The target is a hemerythrin-like domain-containing protein from Methanomicrobiales.

Target sequence: MAQNVIDILKQEHEMVLSQLSELSSTGTSNREQKYTTMKENLIPHMIGEEQAVYPKLMDSGMKEMALESIEEHNAVKTLLSQLDSASTSEEDVWVAKITVIQENVQHHISEEEEHIFPEMQQKMSSSDLSSLGSSYEEAKKSAMPMAAR

Starting binder sequence: SPPTRSQQVVIFAAKYKEVMGLIADLREERRRVAAEGRRTGDYADADRRIAAIDGKEEALRRIAHGIARRVLALN

Predicted starting complex, target first:
């Protein structure tokens, strides 16, 4: 039995937004580690959506929403790549950069939760959403590197 | 005196947030226009209004992209 995919995604959205809020605050300790931990949650989340969720949206009459979400993911990925090469030594500068990323992620999450998820609930059965939950978790798992023993 | 690099980055990040808010407003208006077209059956009017909204959104996204490049390029 699988959890409803919408519930899973909302939980992960809340976690990532909380991590971004902490990263965008001045005085936060261990920013490099916290940034890495945030990416370890965000990147598999996006891959799972791209591999499992968005293809089902395209098959369910939500193709425009799915394509827009993929473009929003690409924008976030580009911004993350640019921040990865930035110095953490100037706190105000780094915080301003992560704030831009936070705004992109917030926009994307708002579009999903306010508009995509209600449309999914309207067009997909409870059984469809549970199956998608399982597919999402499998896609996330395959996106994570194999741990050394 | 001119703003420091740190002040410039903070100013541009705040502008980015403002532009993203304007984009969100346009997307909400787009949804209202689409829903009105479905309710009234006046699809030609809805299509014209959506095209205008999409043009404004495209311009704002170019502005947002430019701001983001400035913010992330400043060391």

All structures and binding effects here come from computation, not measurement.

The first variant, Val9Trp+Leu74Trp, is predicted to reduce binding relative to the starting binder, our initial template. Binder Val9 on helix 1 rests against target Val93, while the backbone of Leu74 on helix 2 hydrogen-bonds to target Lys97. The tryptophans may be too bulky, but the variant has no reliable pose to inspect.

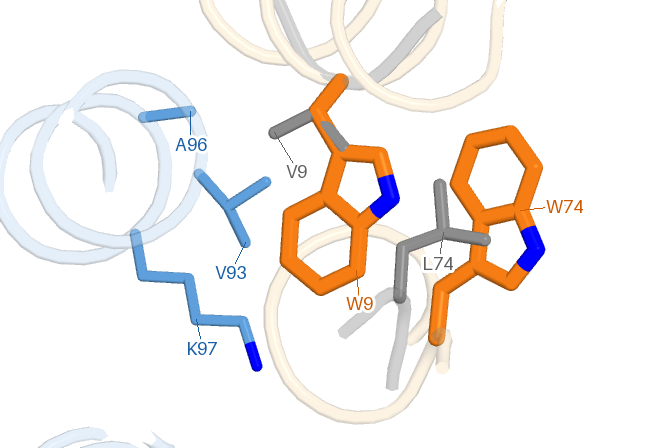
Val9Trp+Leu74Trp near target Val93, Ala96 and Lys97, with old side chains gray, new ones orange and target residues blue. Only one of the repeated predictions is pictured each time, with dashes for its possible hydrogen bonds; the text counts only contacts that most of the models share.

With Tyr16Trp+Lys17Asn, the modelled interaction suffers badly. In the template, these helix 1 residues both lie against target Glu103, and Tyr16 also meets target Val100 and hydrogen-bonds to target Asn104. No convincing complex emerges, perhaps because a larger ring without the hydroxyl and a shorter neighbor cannot reproduce that fit.

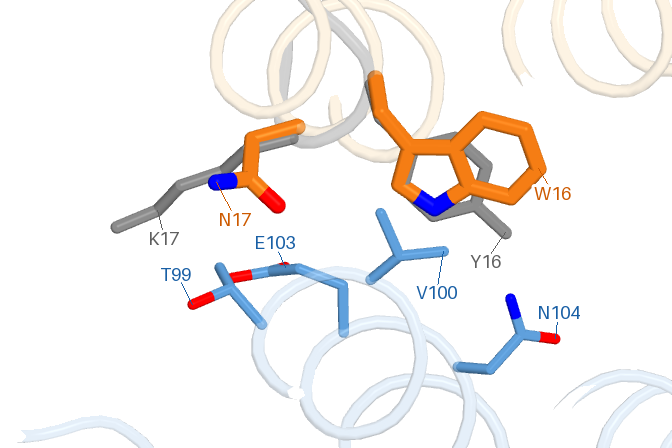
Tyr16Trp+Lys17Asn laid onto the template's pose, beside target Val100, Glu103 and Asn104.

Predicted engagement of the target by Arg61Lys stays about the same. On helix 2, arginine hydrogen-bonds to target His107, whereas lysine leans on that ring and forms salt bridges with target Glu68 and Glu111. Losses elsewhere may offset this, including the bridge from binder Arg5 to target Glu90. The template keeps arginine.

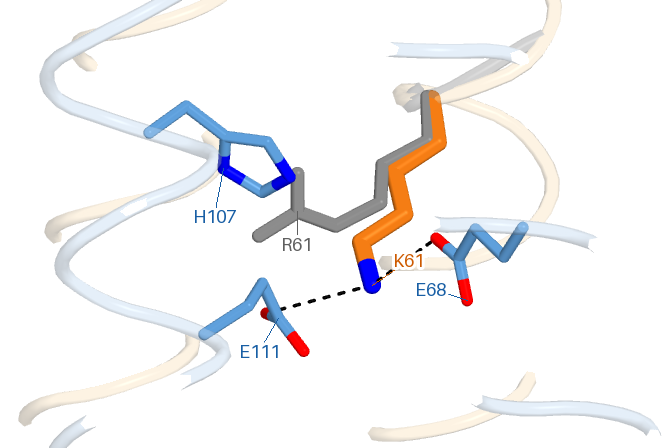
Arg61Lys near target Glu68, His107 and Glu111, with the old binder laid onto the new pose.

Next is Arg31Asn+Leu72Thr; computed binding is diminished. Binder Arg31 pairs with target Glu111 and hydrogen-bonds to target His115, while binder Leu72 nestles among target Leu79, Gln82, Leu83 and Lys97. Shorter, neutral polar side chains plausibly sacrifice both charge pairing and hydrophobic contact, though the variant's placement is uncertain.

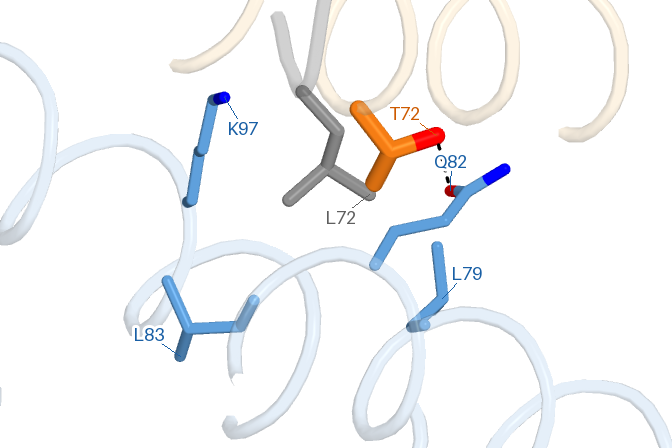
Leu72Thr among target Leu79, Gln82, Leu83 and Lys97.

What Val9Ile+Arg61Glu does to predicted binding is improve it, and this variant becomes the template. Ile9 keeps the contact with target Val93 and extends to target Lys97, while Glu61 only grazes target His107, which binder Arg27 now lies against. The added nonpolar contact may outweigh the hydrogen bond lost at position 61, but neither mutation is tested alone.

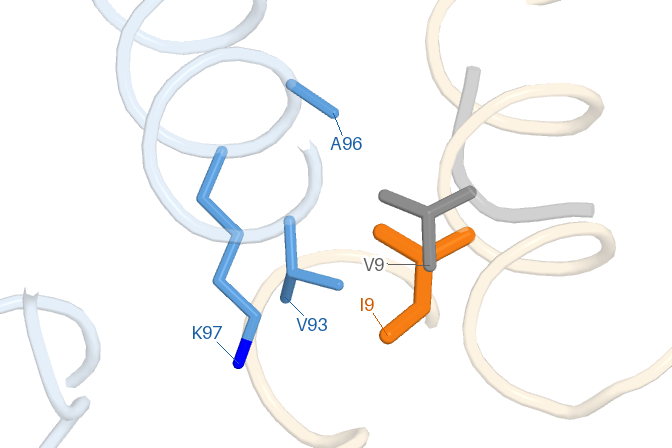
Val9Ile beside target Val93, Ala96 and Lys97.

The computed interaction between the target and Ser6Met+Arg27Leu suffers greatly. Both sites are on helix 1, where Ser6 merely brushes target Glu90 and Val93, but Arg27 hydrogen-bonds to target His107 and bridges to target Glu111. Leucine can do neither, making it the likelier culprit, although there is no dependable pose to check.

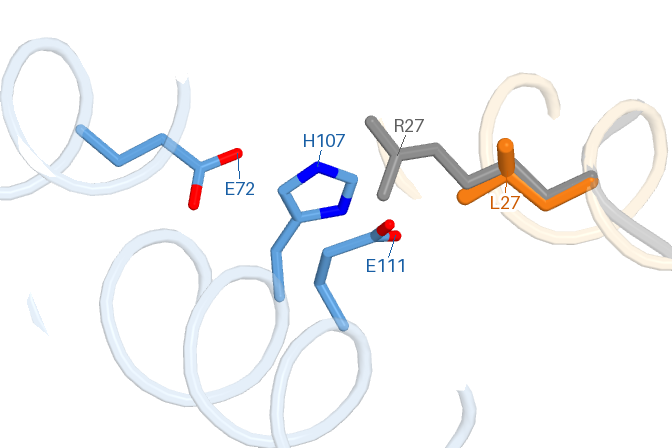
Arg27Leu laid onto the template's pose, near target Glu72, His107 and Glu111.

With Arg31Lys+Val71Ile, modelled engagement wanes. In this template, binder Arg31 pairs with target Glu114 and hydrogen-bonds to target His115; lysine holds the glutamate but lets go of the histidine. Ile71 touches target Lys97 and Val100 just as valine does. Binder Glu28 also ends up near the like-charged target Glu114, but these contacts do not establish which mutation is responsible.

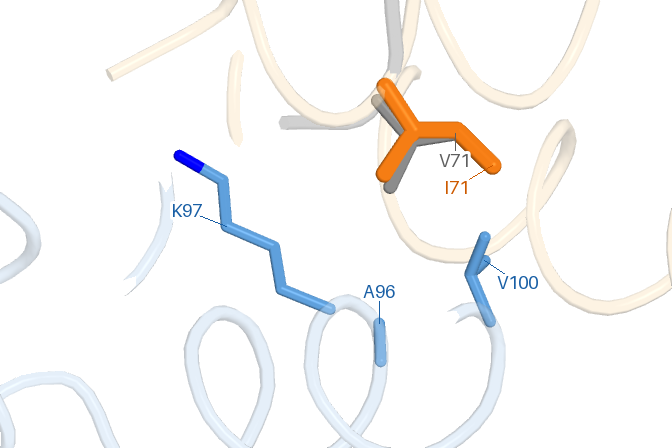
Val71Ile beside target Ala96, Lys97 and Val100.

Next is Arg31Lys+Leu72Ile; predicted binding is greatly enhanced, and both mutations enter the template. Lys31 again pairs with target Glu114. Ile72 gives up leucine's contacts with target Leu83, Lys97 and Val100, settling against target Thr78 and Leu79 with a backbone hydrogen bond to target Gln82. Since Arg31Lys also appears in the previous variant, the branched isoleucine suiting this patch is a plausible explanation, though it is not isolated.

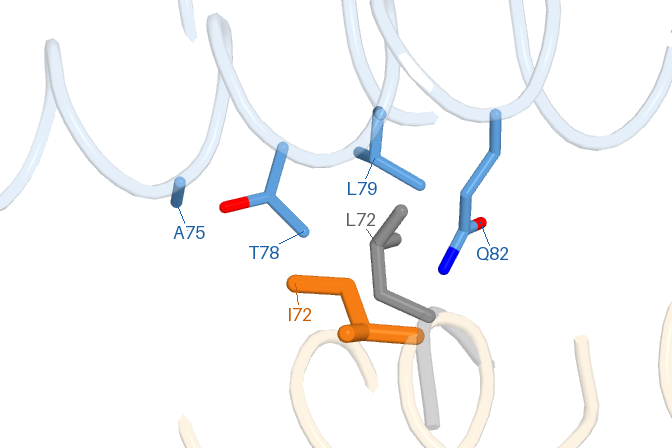
Leu72Ile near target Thr78, Leu79 and Gln82, with the old binder laid onto the new pose.

Glu61Lys is predicted to improve binding and is carried forward. Binder Glu61 hydrogen-bonds to target His107 in the template, but sits close to the acidic target residues Glu68 and Glu111. Lysine forms salt bridges with both. Turning repulsion into attraction probably more than pays for the lost hydrogen bond.

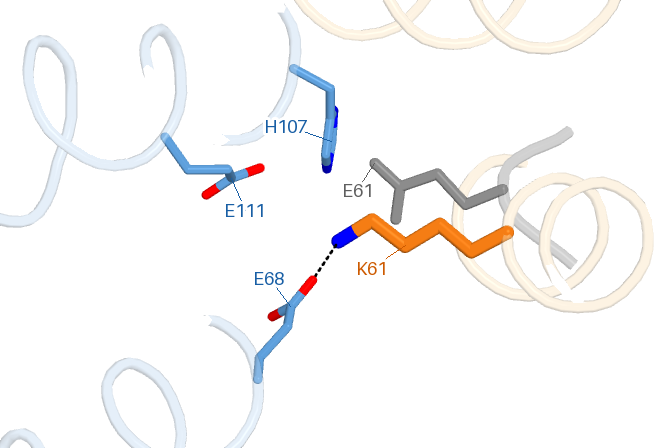
Glu61Lys beside target Glu68, His107 and Glu111.

With Met20Leu+Lys61Glu, the predicted interaction suffers heavily. Leu20 on helix 1 retains methionine's contacts with target Glu103 and His107. Glu61 regains its hydrogen bond to that histidine, but forfeits lysine's salt bridges and approaches target Glu72. Helix 1 also loses touch with target Asp92, Ala96 and Thr99. The charge reversal likely hurts, and leucine may add to the cost.

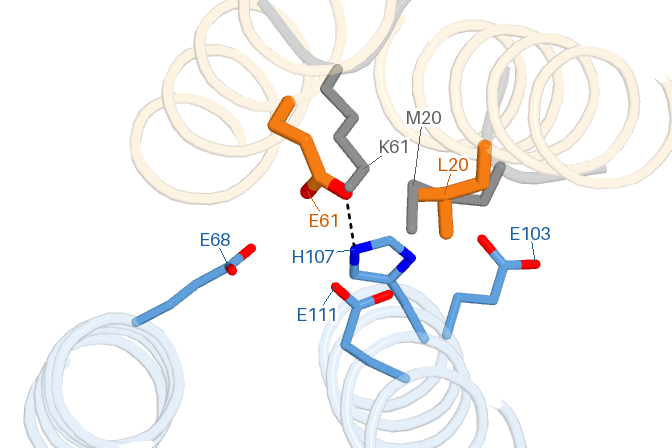
Met20Leu+Lys61Glu near target Glu68, Glu103, His107 and Glu111.

Computed engagement by Arg27Pro+Lys61Arg falls sharply. Binder Arg27 bridges to target Glu111 and Glu114 and hydrogen-bonds to target His115, whereas proline makes no lasting contact. Proline also tends to disrupt helices, which may explain why nearby binder Lys31 loses its salt bridge. Arg61 still pairs with target Glu111, but not with target Glu68.

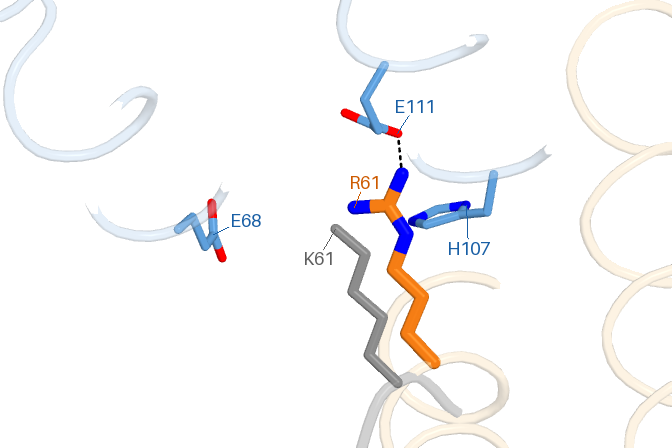
Lys61Arg beside target Glu68, His107 and Glu111.

Next is Arg27Glu+Glu57Ile; modelled binding is greatly diminished. Glu27 hydrogen-bonds to target His107, but replaces arginine's salt bridges with a negative charge beside target Glu111. On helix 2, Ile57 removes a like charge near that same glutamate without forming a stable contact. Any relief there appears too small to offset the reversal at position 27.

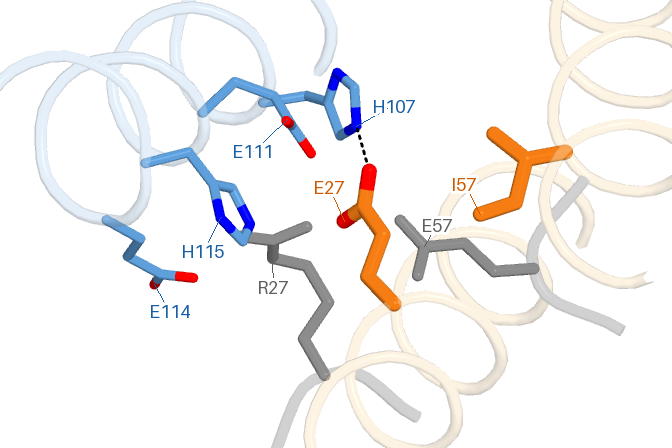
Arg27Glu+Glu57Ile near target His107, Glu111, Glu114 and His115.

The expected effect of Glu57Lys+Arg69Met is better binding, so this pair of helix 2 mutations joins the template. Lys57 forms a salt bridge with target Glu111, where glutamate presented a like charge, and binder Lys61 now pairs only with target Glu68. Arg69 has no consistent partner, and its methionine replacement just skims target Ala75. The charge swap looks like the main contributor, though the two are tested together.

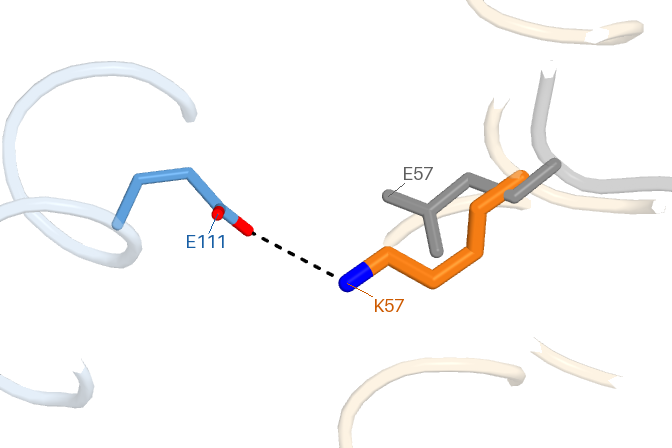
Glu57Lys beside target Glu111.

The modelled interaction between the target and Asn75Asp is essentially unaffected. This residue ends the binder's chain and rests against target Gln82 in either form, while its hydrogen bond to target Lys97 becomes a salt bridge. Charge pairing may be worth little at a flexible terminus. The template keeps asparagine.

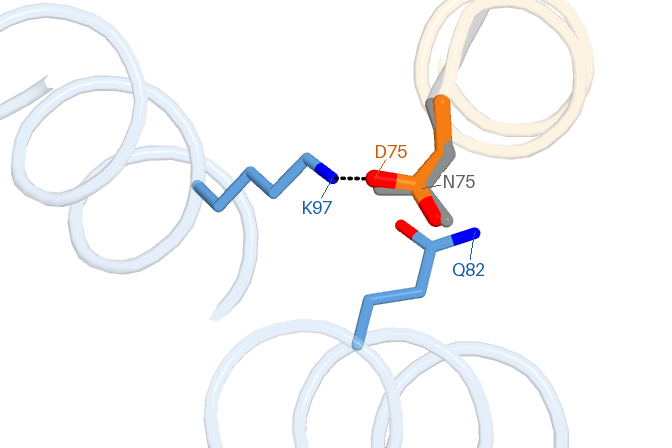
Asn75Asp beside target Gln82 and Lys97.

With Arg30Tyr+Ile72Asn, predicted engagement wanes dramatically. Tyr30 on helix 1 lies against target His115, which arginine hardly reaches. Asn72 keeps the backbone hydrogen bond to target Gln82 but loses isoleucine's hold on target Thr78 and Leu79. A polar amide probably suits that patch poorly, in keeping with the earlier variant containing Leu72Thr.

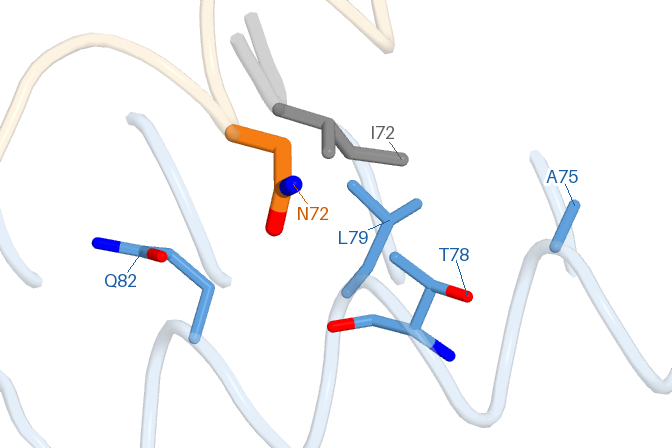
Ile72Asn near target Ala75, Thr78, Leu79 and Gln82.

Next is Lys57Met+Val71Ile; computed binding is preserved, and the template stands. Met57 cannot form lysine's salt bridge with target Glu111, but binder Lys61 picks it up, which may compensate. Ile71 touches target Lys97 as valine does, finding no new partner for its extra carbon.

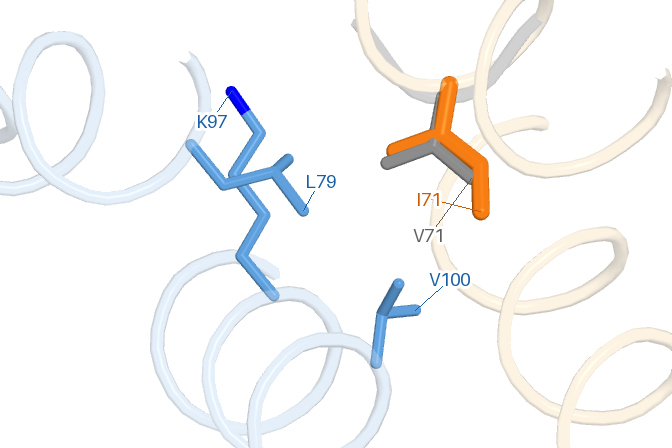
Val71Ile near target Leu79, Lys97 and Val100.

The best design overall carries Val9Ile+Arg31Lys+Glu57Lys+Arg61Lys+Arg69Met+Leu72Ile. It has a confidently modelled interface and is predicted to bind far better than the starting binder.

Final binder sequence: SPPTRSQQIVIFAAKYKEVMGLIADLREERKRVAAEGRRTGDYADADRRIAAIDGKKEALKRIAHGIAMRVIALN

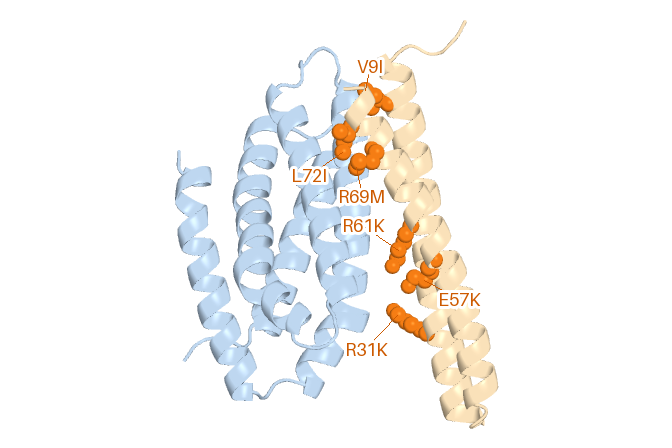
The final complex, with the target pale blue, the binder pale orange and side chains that differ from the start as orange spheres.

The predictions favor positive charge facing the target's acidic Glu68, Glu111 and Glu114: arginine at binder position 27, supported by lysines at 31, 57 and 61. Every variant replacing Arg27 fares far worse, although each carries a second mutation. Lys57 seems more dispensable when Lys61 can cover for it.

Elsewhere, they favor moderately sized hydrophobic side chains, with binder Ile9 against target Val93 and binder Ile72 against target Thr78 and Leu79. In the middle of the interface, the best design retains Tyr16, Lys17 and Met20 along the target helix from Thr99 to His107.

The choices to avoid, judging mostly from paired mutations, are acidic residues at binder positions 27, 57 and 61, proline or leucine at 27, small polar side chains at 72, and tryptophan at 9, 16 or 74.